User: My target is a MerR family transcriptional regulator from Chitinophaga: MENNDKITVEQCSQYYNIATSFLFDLDDHGLIVLTHEENTAYLDYGQLPLLEKYMRLHYDLLINMEGLEAISHLLKRVQLLHATIRHLGGEIPGY

The starting design is a 94-residue minibinder: SEAERIRAAANNRNARGFLLIIVFILKELVDELPDSPEVREIKERLDEAEAALERMEDPDEPRSGYSFSDIGNDLAEALEDIDNLEAEEERRSQ

In silico complex, binder last:
């Protein structure tokens, strides 16, 4: 069991100096996934880069949760298309 | 739906920044489609929306009648058109 690959919401809040409510709001909108064990919420370390992107969009660029959802859904769609086409060997930058 | 989220989020505090991000993402989506008159038309509409957003630093968009909400609707329509072209391309590939 890999107990060292996640951090509590409280630890995450202290590290980034952000409200825990922001983390719960992201989870409520499906933008990150928190796991719950005995009244404690955790965030997997692998999601920290994603969290940092949402922090920048929300706090620096003033984009609300609905906007973050739209961006996230569309970016996932682009990523899937790029993986399929790039795997087939097409390289047409910016076209 | 993603189109409904684009329309709803056009009321964002930073509507201009949000809509510019959407334009860039939609350009990535349309670039994955085979070149065609329809694809080129969508690209032109995205370029026009981007240009409009770059001019709209004044929240009092007086007398133009073209608002962030209007651009949000235009981008939602562009996404719907991209969806339709993707469906058409899948049908042709079968």
């Amino acid at each position: 069991m890999e107990n060292n690959d996640k951090i509590t919401v409280e630890q995450c809040s202290q590290y980034y100096n952000i409200a825990t409510s922001f983390l719960f709001d992201l989870d409520d909108h499906g933008l990150i996934v928190l796991t719950h064990e005995e009244n404690t919420a955790y965030l997997d370390y692998g999601q920290l880069p994603l969290l940092e992107k949402y922090m920048r969009l929300h706090y620096d660029l003033l984009i609300n949760m609905e906007g973050l959802e739209a961006i996230s859904h569309l970016l996932k769609r682009v990523q899937l298309l790029h993986a399929t086409i790039r795997h087939l060997g097409g390289e047409i930058p910016g076209y | 739906s993603e189109a409904e989220r684009i329309r709803a989020a056009a009321n964002n505090r930073n509507a201009r920044g949000f809509l510019l991000i959407i334009v860039f993402i939609l350009k990535e989506l349309v670039d994955e489609l085979p070149d065609s008159p329809e694809v080129r038309e969508i690209k032109e509409r995205l370029d026009e929306a981007e240009a409009a957003l770059e001019r709209m630093e004044d929240p009092d968009e007086p007398r133009s009648g073209y608002s962030f909400s209007d651009i949000g609707n235009d981008l939602a329509e562009a996404l719907e058109d991209i969806d339709n072209l993707e469906a058409e391309e899948e049908r042709r590939s079968q």

How does it sit?

Model: All structures and effects described here come from computational prediction and may not match real binding. The binder's helices 1, 2 and 5 lie against a largely helical stretch of the target. Binder F18, I21, I25, L29 and L79 cover a nonpolar strip including target A70, I71, L74, L75 and V78. Binder E2, D83 and E86 form salt bridges with target R77, while binder N12 and N14 meet the target's L61 to N64 segment.

User: Take D83, the helix 5 aspartate paired with target R77. Does D83H favour binding or disfavour it?

Model: It disfavours it in the prediction, and the variant cannot be placed reliably on the target. Histidine is mostly neutral, so the lost charge pairing is a plausible cause.

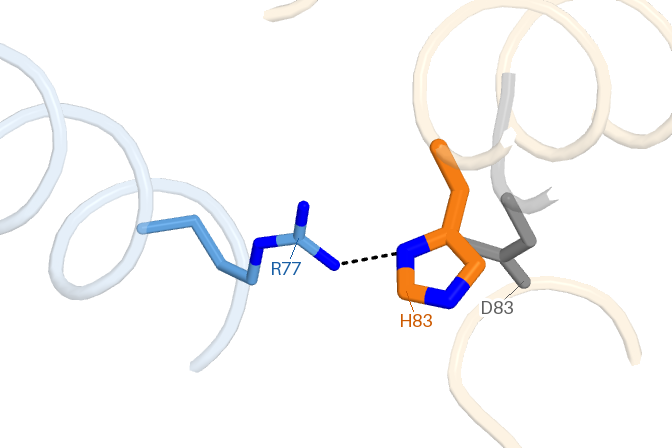
D83H near target R77, with the old side chain in gray, the new one in orange and target residues in blue. The close-ups each come from a single predicted structure, whose polar contacts are dashed; the text goes by what most predictions agree on, which may be fewer bonds.

User: Is D83K, replacing the same salt-bridging aspartate, a downgrade from the incumbent, our best design so far?

Model: Yes, a predicted downgrade, again with no dependable placement. Lysine would put a positive charge beside target R77. Both results suggest this position needs its acid, and D83 stays.

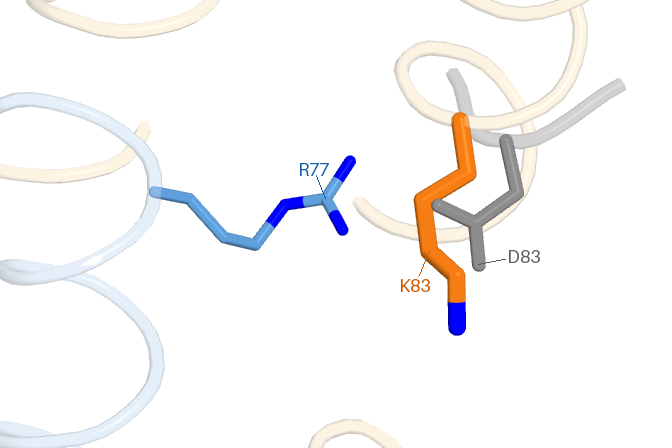
D83K near target R77.

User: Binder D31, in helix 2, has no consistent contact with the target. Would binding suffer with D31R?

Model: No, it is expected to hold steady. Arginine finds no lasting partner either, which may be why reversing the charge matters so little. The incumbent stands.

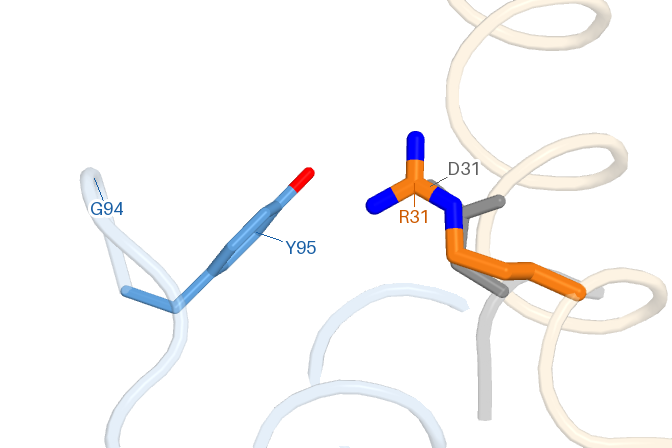
D31R with target G94 and Y95.

User: What is the expected effect of D31H, at that same noncontacting position?

Model: It is expected to enhance binding, and it joins the incumbent. Histidine makes no regular contact, so the interface offers no explanation. Simply removing the acid seems insufficient, since arginine does that too.

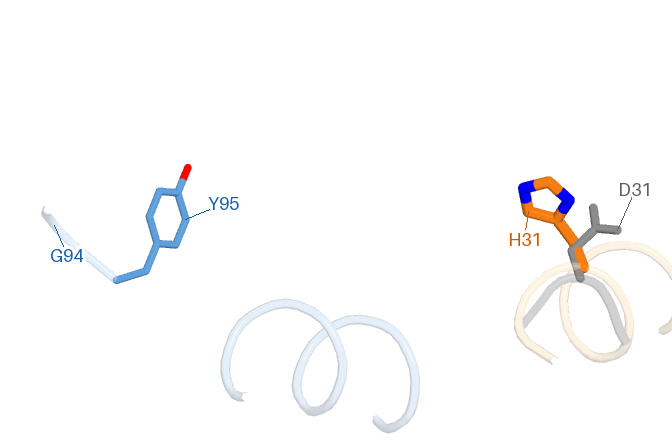
D31H with target G94 and Y95.

User: Binder R5, in helix 1, rests against target E69, A70 and H73 and forms a salt bridge with E69. Does R5L help or hurt?

Model: Neither, according to the model. Leucine keeps the packing against target E69 and A70 but loses H73 and the salt bridge. Nonpolar contact may roughly compensate for the charge pair. R5 stays in the incumbent.

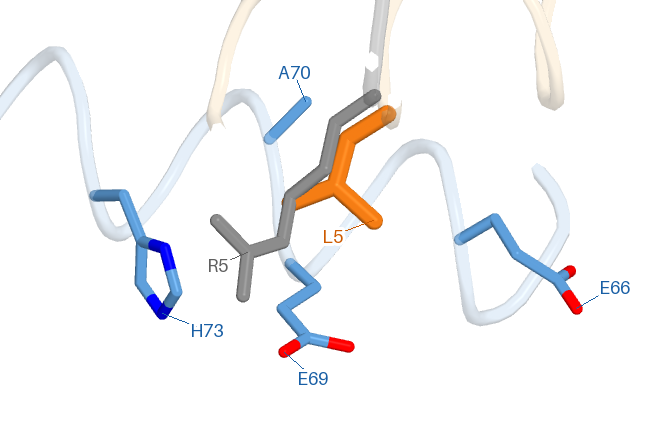
R5L with target E66, E69, A70 and H73.

User: The binder's loop residue N12 touches target I63 and N64, hydrogen bonding to the backbone and side chain of N64. Should N12S count as a downgrade?

Model: Yes, a computed downgrade, so it is dropped. Serine still touches target N64, but the hydrogen bonds and the I63 contact disappear. It may be too short to engage this loop well.

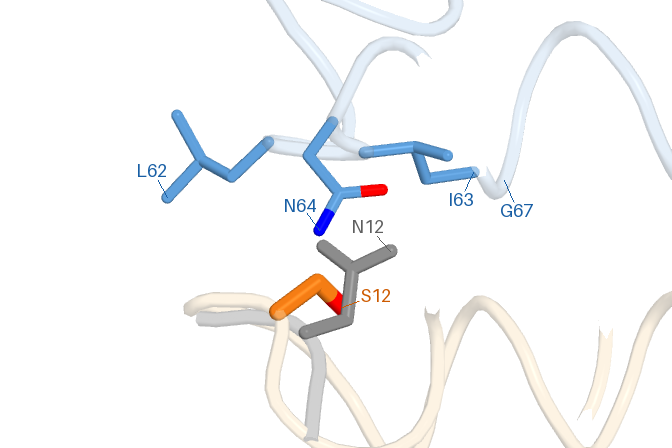
N12S with target L62, I63, N64 and G67.

User: Binder L79, in helix 5, leans on target L74. Would L79T cost us binding?

Model: Yes, binding is predicted to suffer. Threonine leaves target L74 and only grazes R77. Binder I22 picks up contact with L74, but a small, partly polar residue at 79 probably leaves that patch less well covered. L79 is retained.

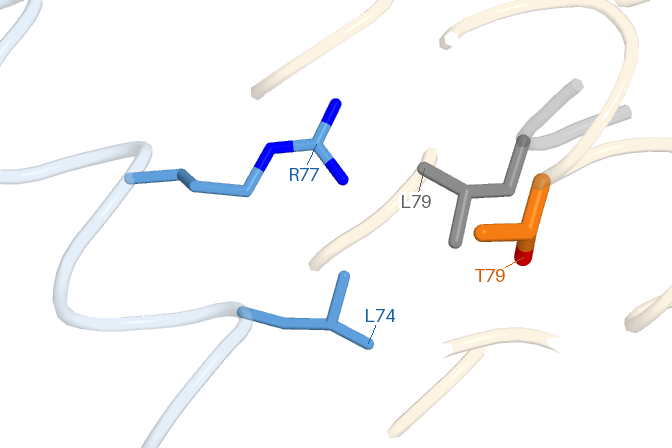
L79T with target L74 and R77.

User: Back to N12, with its contact to target I63 and hydrogen bonds to N64. In short, what should I expect from N12D?

Model: Stronger predicted binding, making D31H+N12D the incumbent. Yet aspartate only brushes target L62 and N64, and binder N14 loses its hydrogen bond to the backbone of target L61. These contacts do not account for the gain.

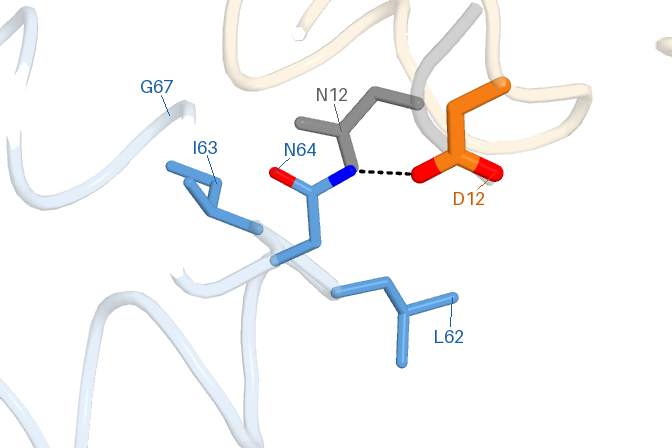
N12D with target L62, I63, N64 and G67.

User: In this incumbent, R5 lies against target E69 and A70, still salt-bridged to E69. Is R5L favourable or unfavourable here?

Model: Favourable in the model, and it is carried forward. Leucine gives up the salt bridge but now reaches target E66 as well as E69 and A70, probably using the glutamates' nonpolar stems. The same substitution was neutral before N12D, so its value appears to depend on the neighbouring loop.

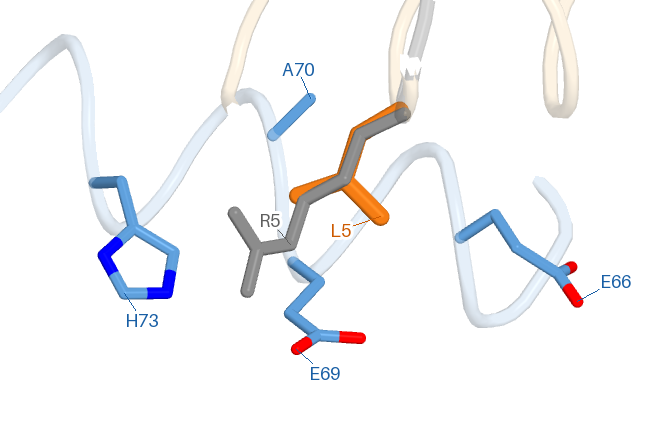
R5L in the N12D background, with target E66, E69, A70 and H73.

User: Binder I21, in helix 2, contacts target I71. Is I21V a step down?

Model: No, the prediction is essentially a lateral move. Valine is also branched and nonpolar and still meets target I71, so the extra carbon seems dispensable. The incumbent keeps I21.

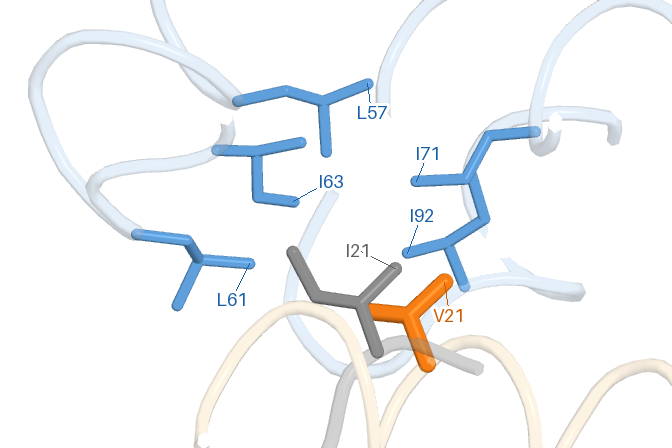
I21V with target L57, L61, I63, I71 and I92.

User: Binder A8, in helix 1, sits against target E66. Would A8N weaken binding?

Model: No, modelled binding holds steady. Asparagine touches the same glutamate without adding a hydrogen bond, so its amide apparently contributes little. A8 remains.

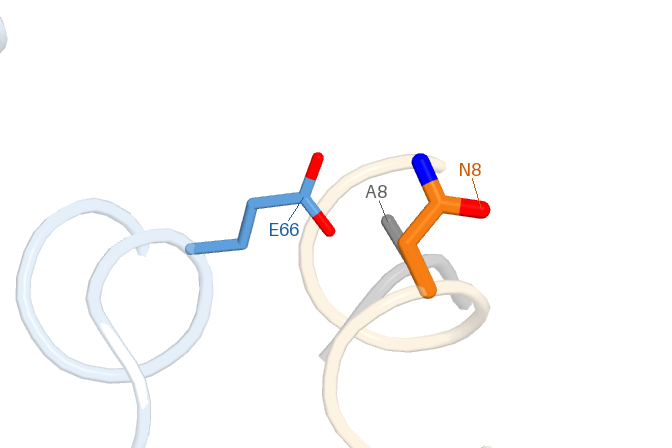
A8N with target E66.

User: In the current incumbent, binder D12 hydrogen bonds to target N64. What is the expected effect of D12H?

Model: It is expected to diminish binding greatly, and D12 stays. Histidine loses that bond, although it contacts target L62, I63 and N64 and hydrogen bonds to the L62 backbone. Binder N14 also regains its bond to the target L61 backbone. A fuller set of contacts is evidently no guarantee. Taking serine, asparagine and histidine together, I infer that the site prefers a compact carboxylate.

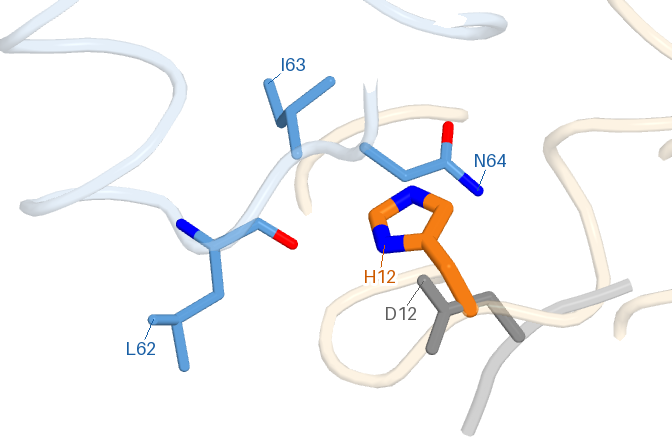
D12H with target L62, I63 and N64.

User: Binder E32, in helix 2, touches target L81 and I85 and hydrogen bonds to H82. Does E32G work for binding or against it?

Model: Neither, the prediction suggests. Glycine keeps only a glancing contact with target L81, and binder I25 loses touch with target I71. This edge of the interface seems to contribute little, though the incumbent keeps E32.

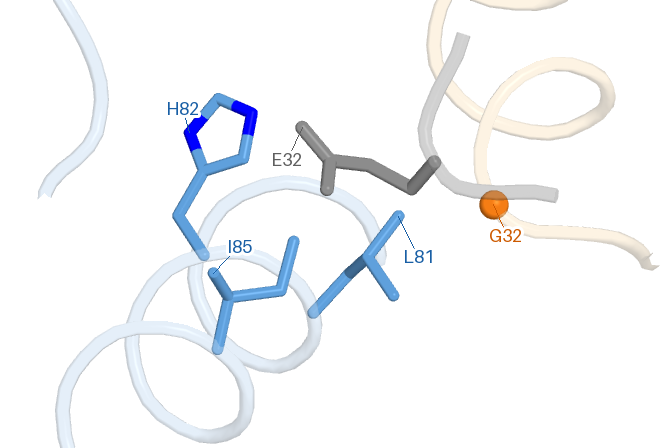
E32G with target L81, H82 and I85.

User: Binder I82, in helix 5, only skims target R77. Would I82L be a downgrade?

Model: No, it is computed to be about level and is not adopted. Leucine is just as marginal against target R77, as one might expect from a similarly sized nonpolar residue. Binder I25 again loses target I71 without evident cost.

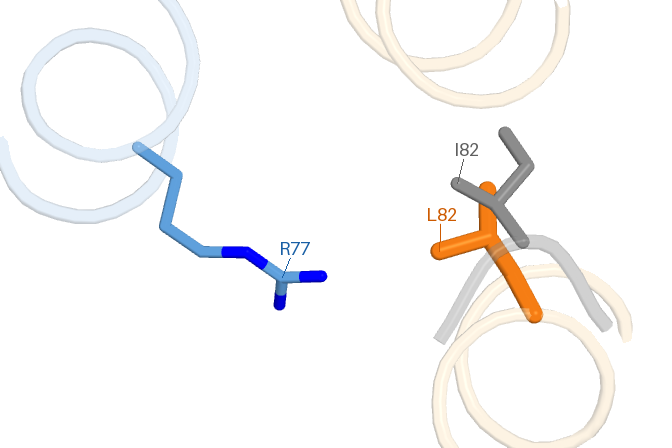
I82L near target R77.

User: Binder G17, in helix 2, makes no persistent target contact. Would binding suffer with G17N?

Model: No, predicted binding actually improves, and N17 enters the incumbent. Asparagine settles against target L61 and hydrogen bonds to its backbone. Its amide probably supplies an anchor that glycine, with no side chain, cannot offer.

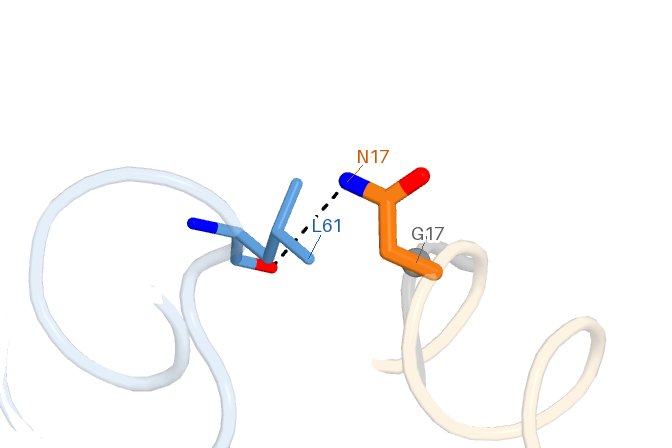
G17N with target L61.

User: Binder I6, in helix 1, lightly contacts target A70 and L74. What is I6R expected to do?

Model: It is expected to diminish binding sharply, with no trustworthy arrangement of the complex, so I6 stays. A long, charged side chain may be hard to accommodate beside this nonpolar patch, or it may disturb the binder's own packing.

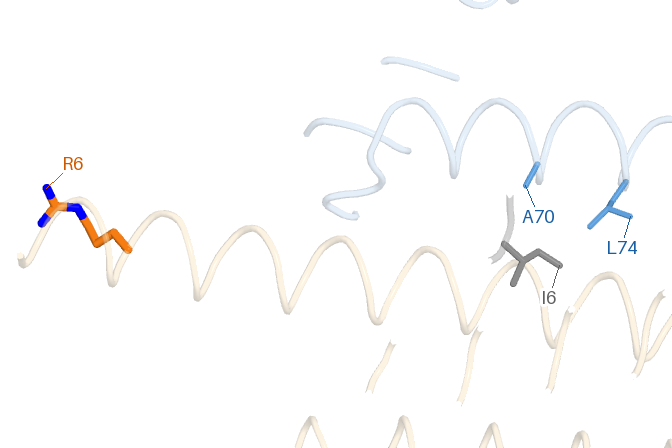
I6R, with the variant overlaid on the incumbent's pose, beside target A70 and L74.

User: Which design is best overall?

Model: The one carrying R5L+N12D+G17N+D31H, which is predicted to bind far better than the start and has a confidently modelled interface: SEAELIRAAANDRNARNFLLIIVFILKELVHELPDSPEVREIKERLDEAEAALERMEDPDEPRSGYSFSDIGNDLAEALEDIDNLEAEEERRSQ

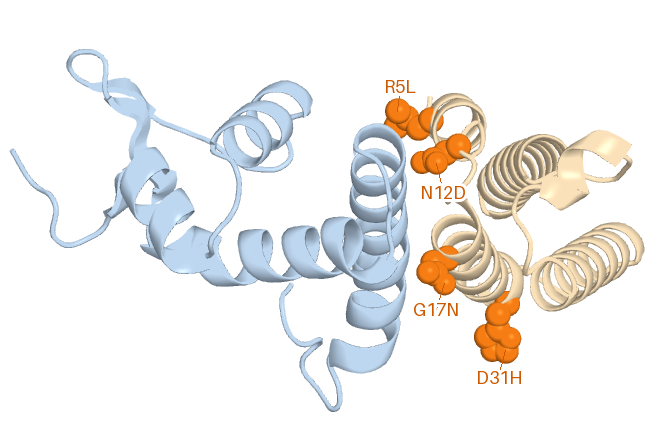
The whole final complex, with the target in pale blue, the binder in pale orange and the side chains that differ from the start as orange spheres.

User: So what does this target want from a binder?

Model: The predictions favour nonpolar coverage of its helical face, flanked by well-placed polar groups. Binder F18, I21, I25, L29 and L79 provide that coverage from target I63 to V78, although only 21 and 79 are tested. Valine suffices at 21, while leucine beats threonine at 79. Binder E2, D83 and E86 surround target R77, and the acid at 83 looks especially important.

Around the target's loop, the model prefers aspartate at binder position 12, facing N64, and asparagine at 17, reaching the L61 backbone. Leucine at 5 helps once D12 is present, and histidine at 31 helps for reasons the contacts leave open. Binder positions 8, 32 and 82 tolerate the substitutions tried. The predictions argue against histidine or lysine at 83, serine or histidine at 12, threonine at 79 and arginine at 6.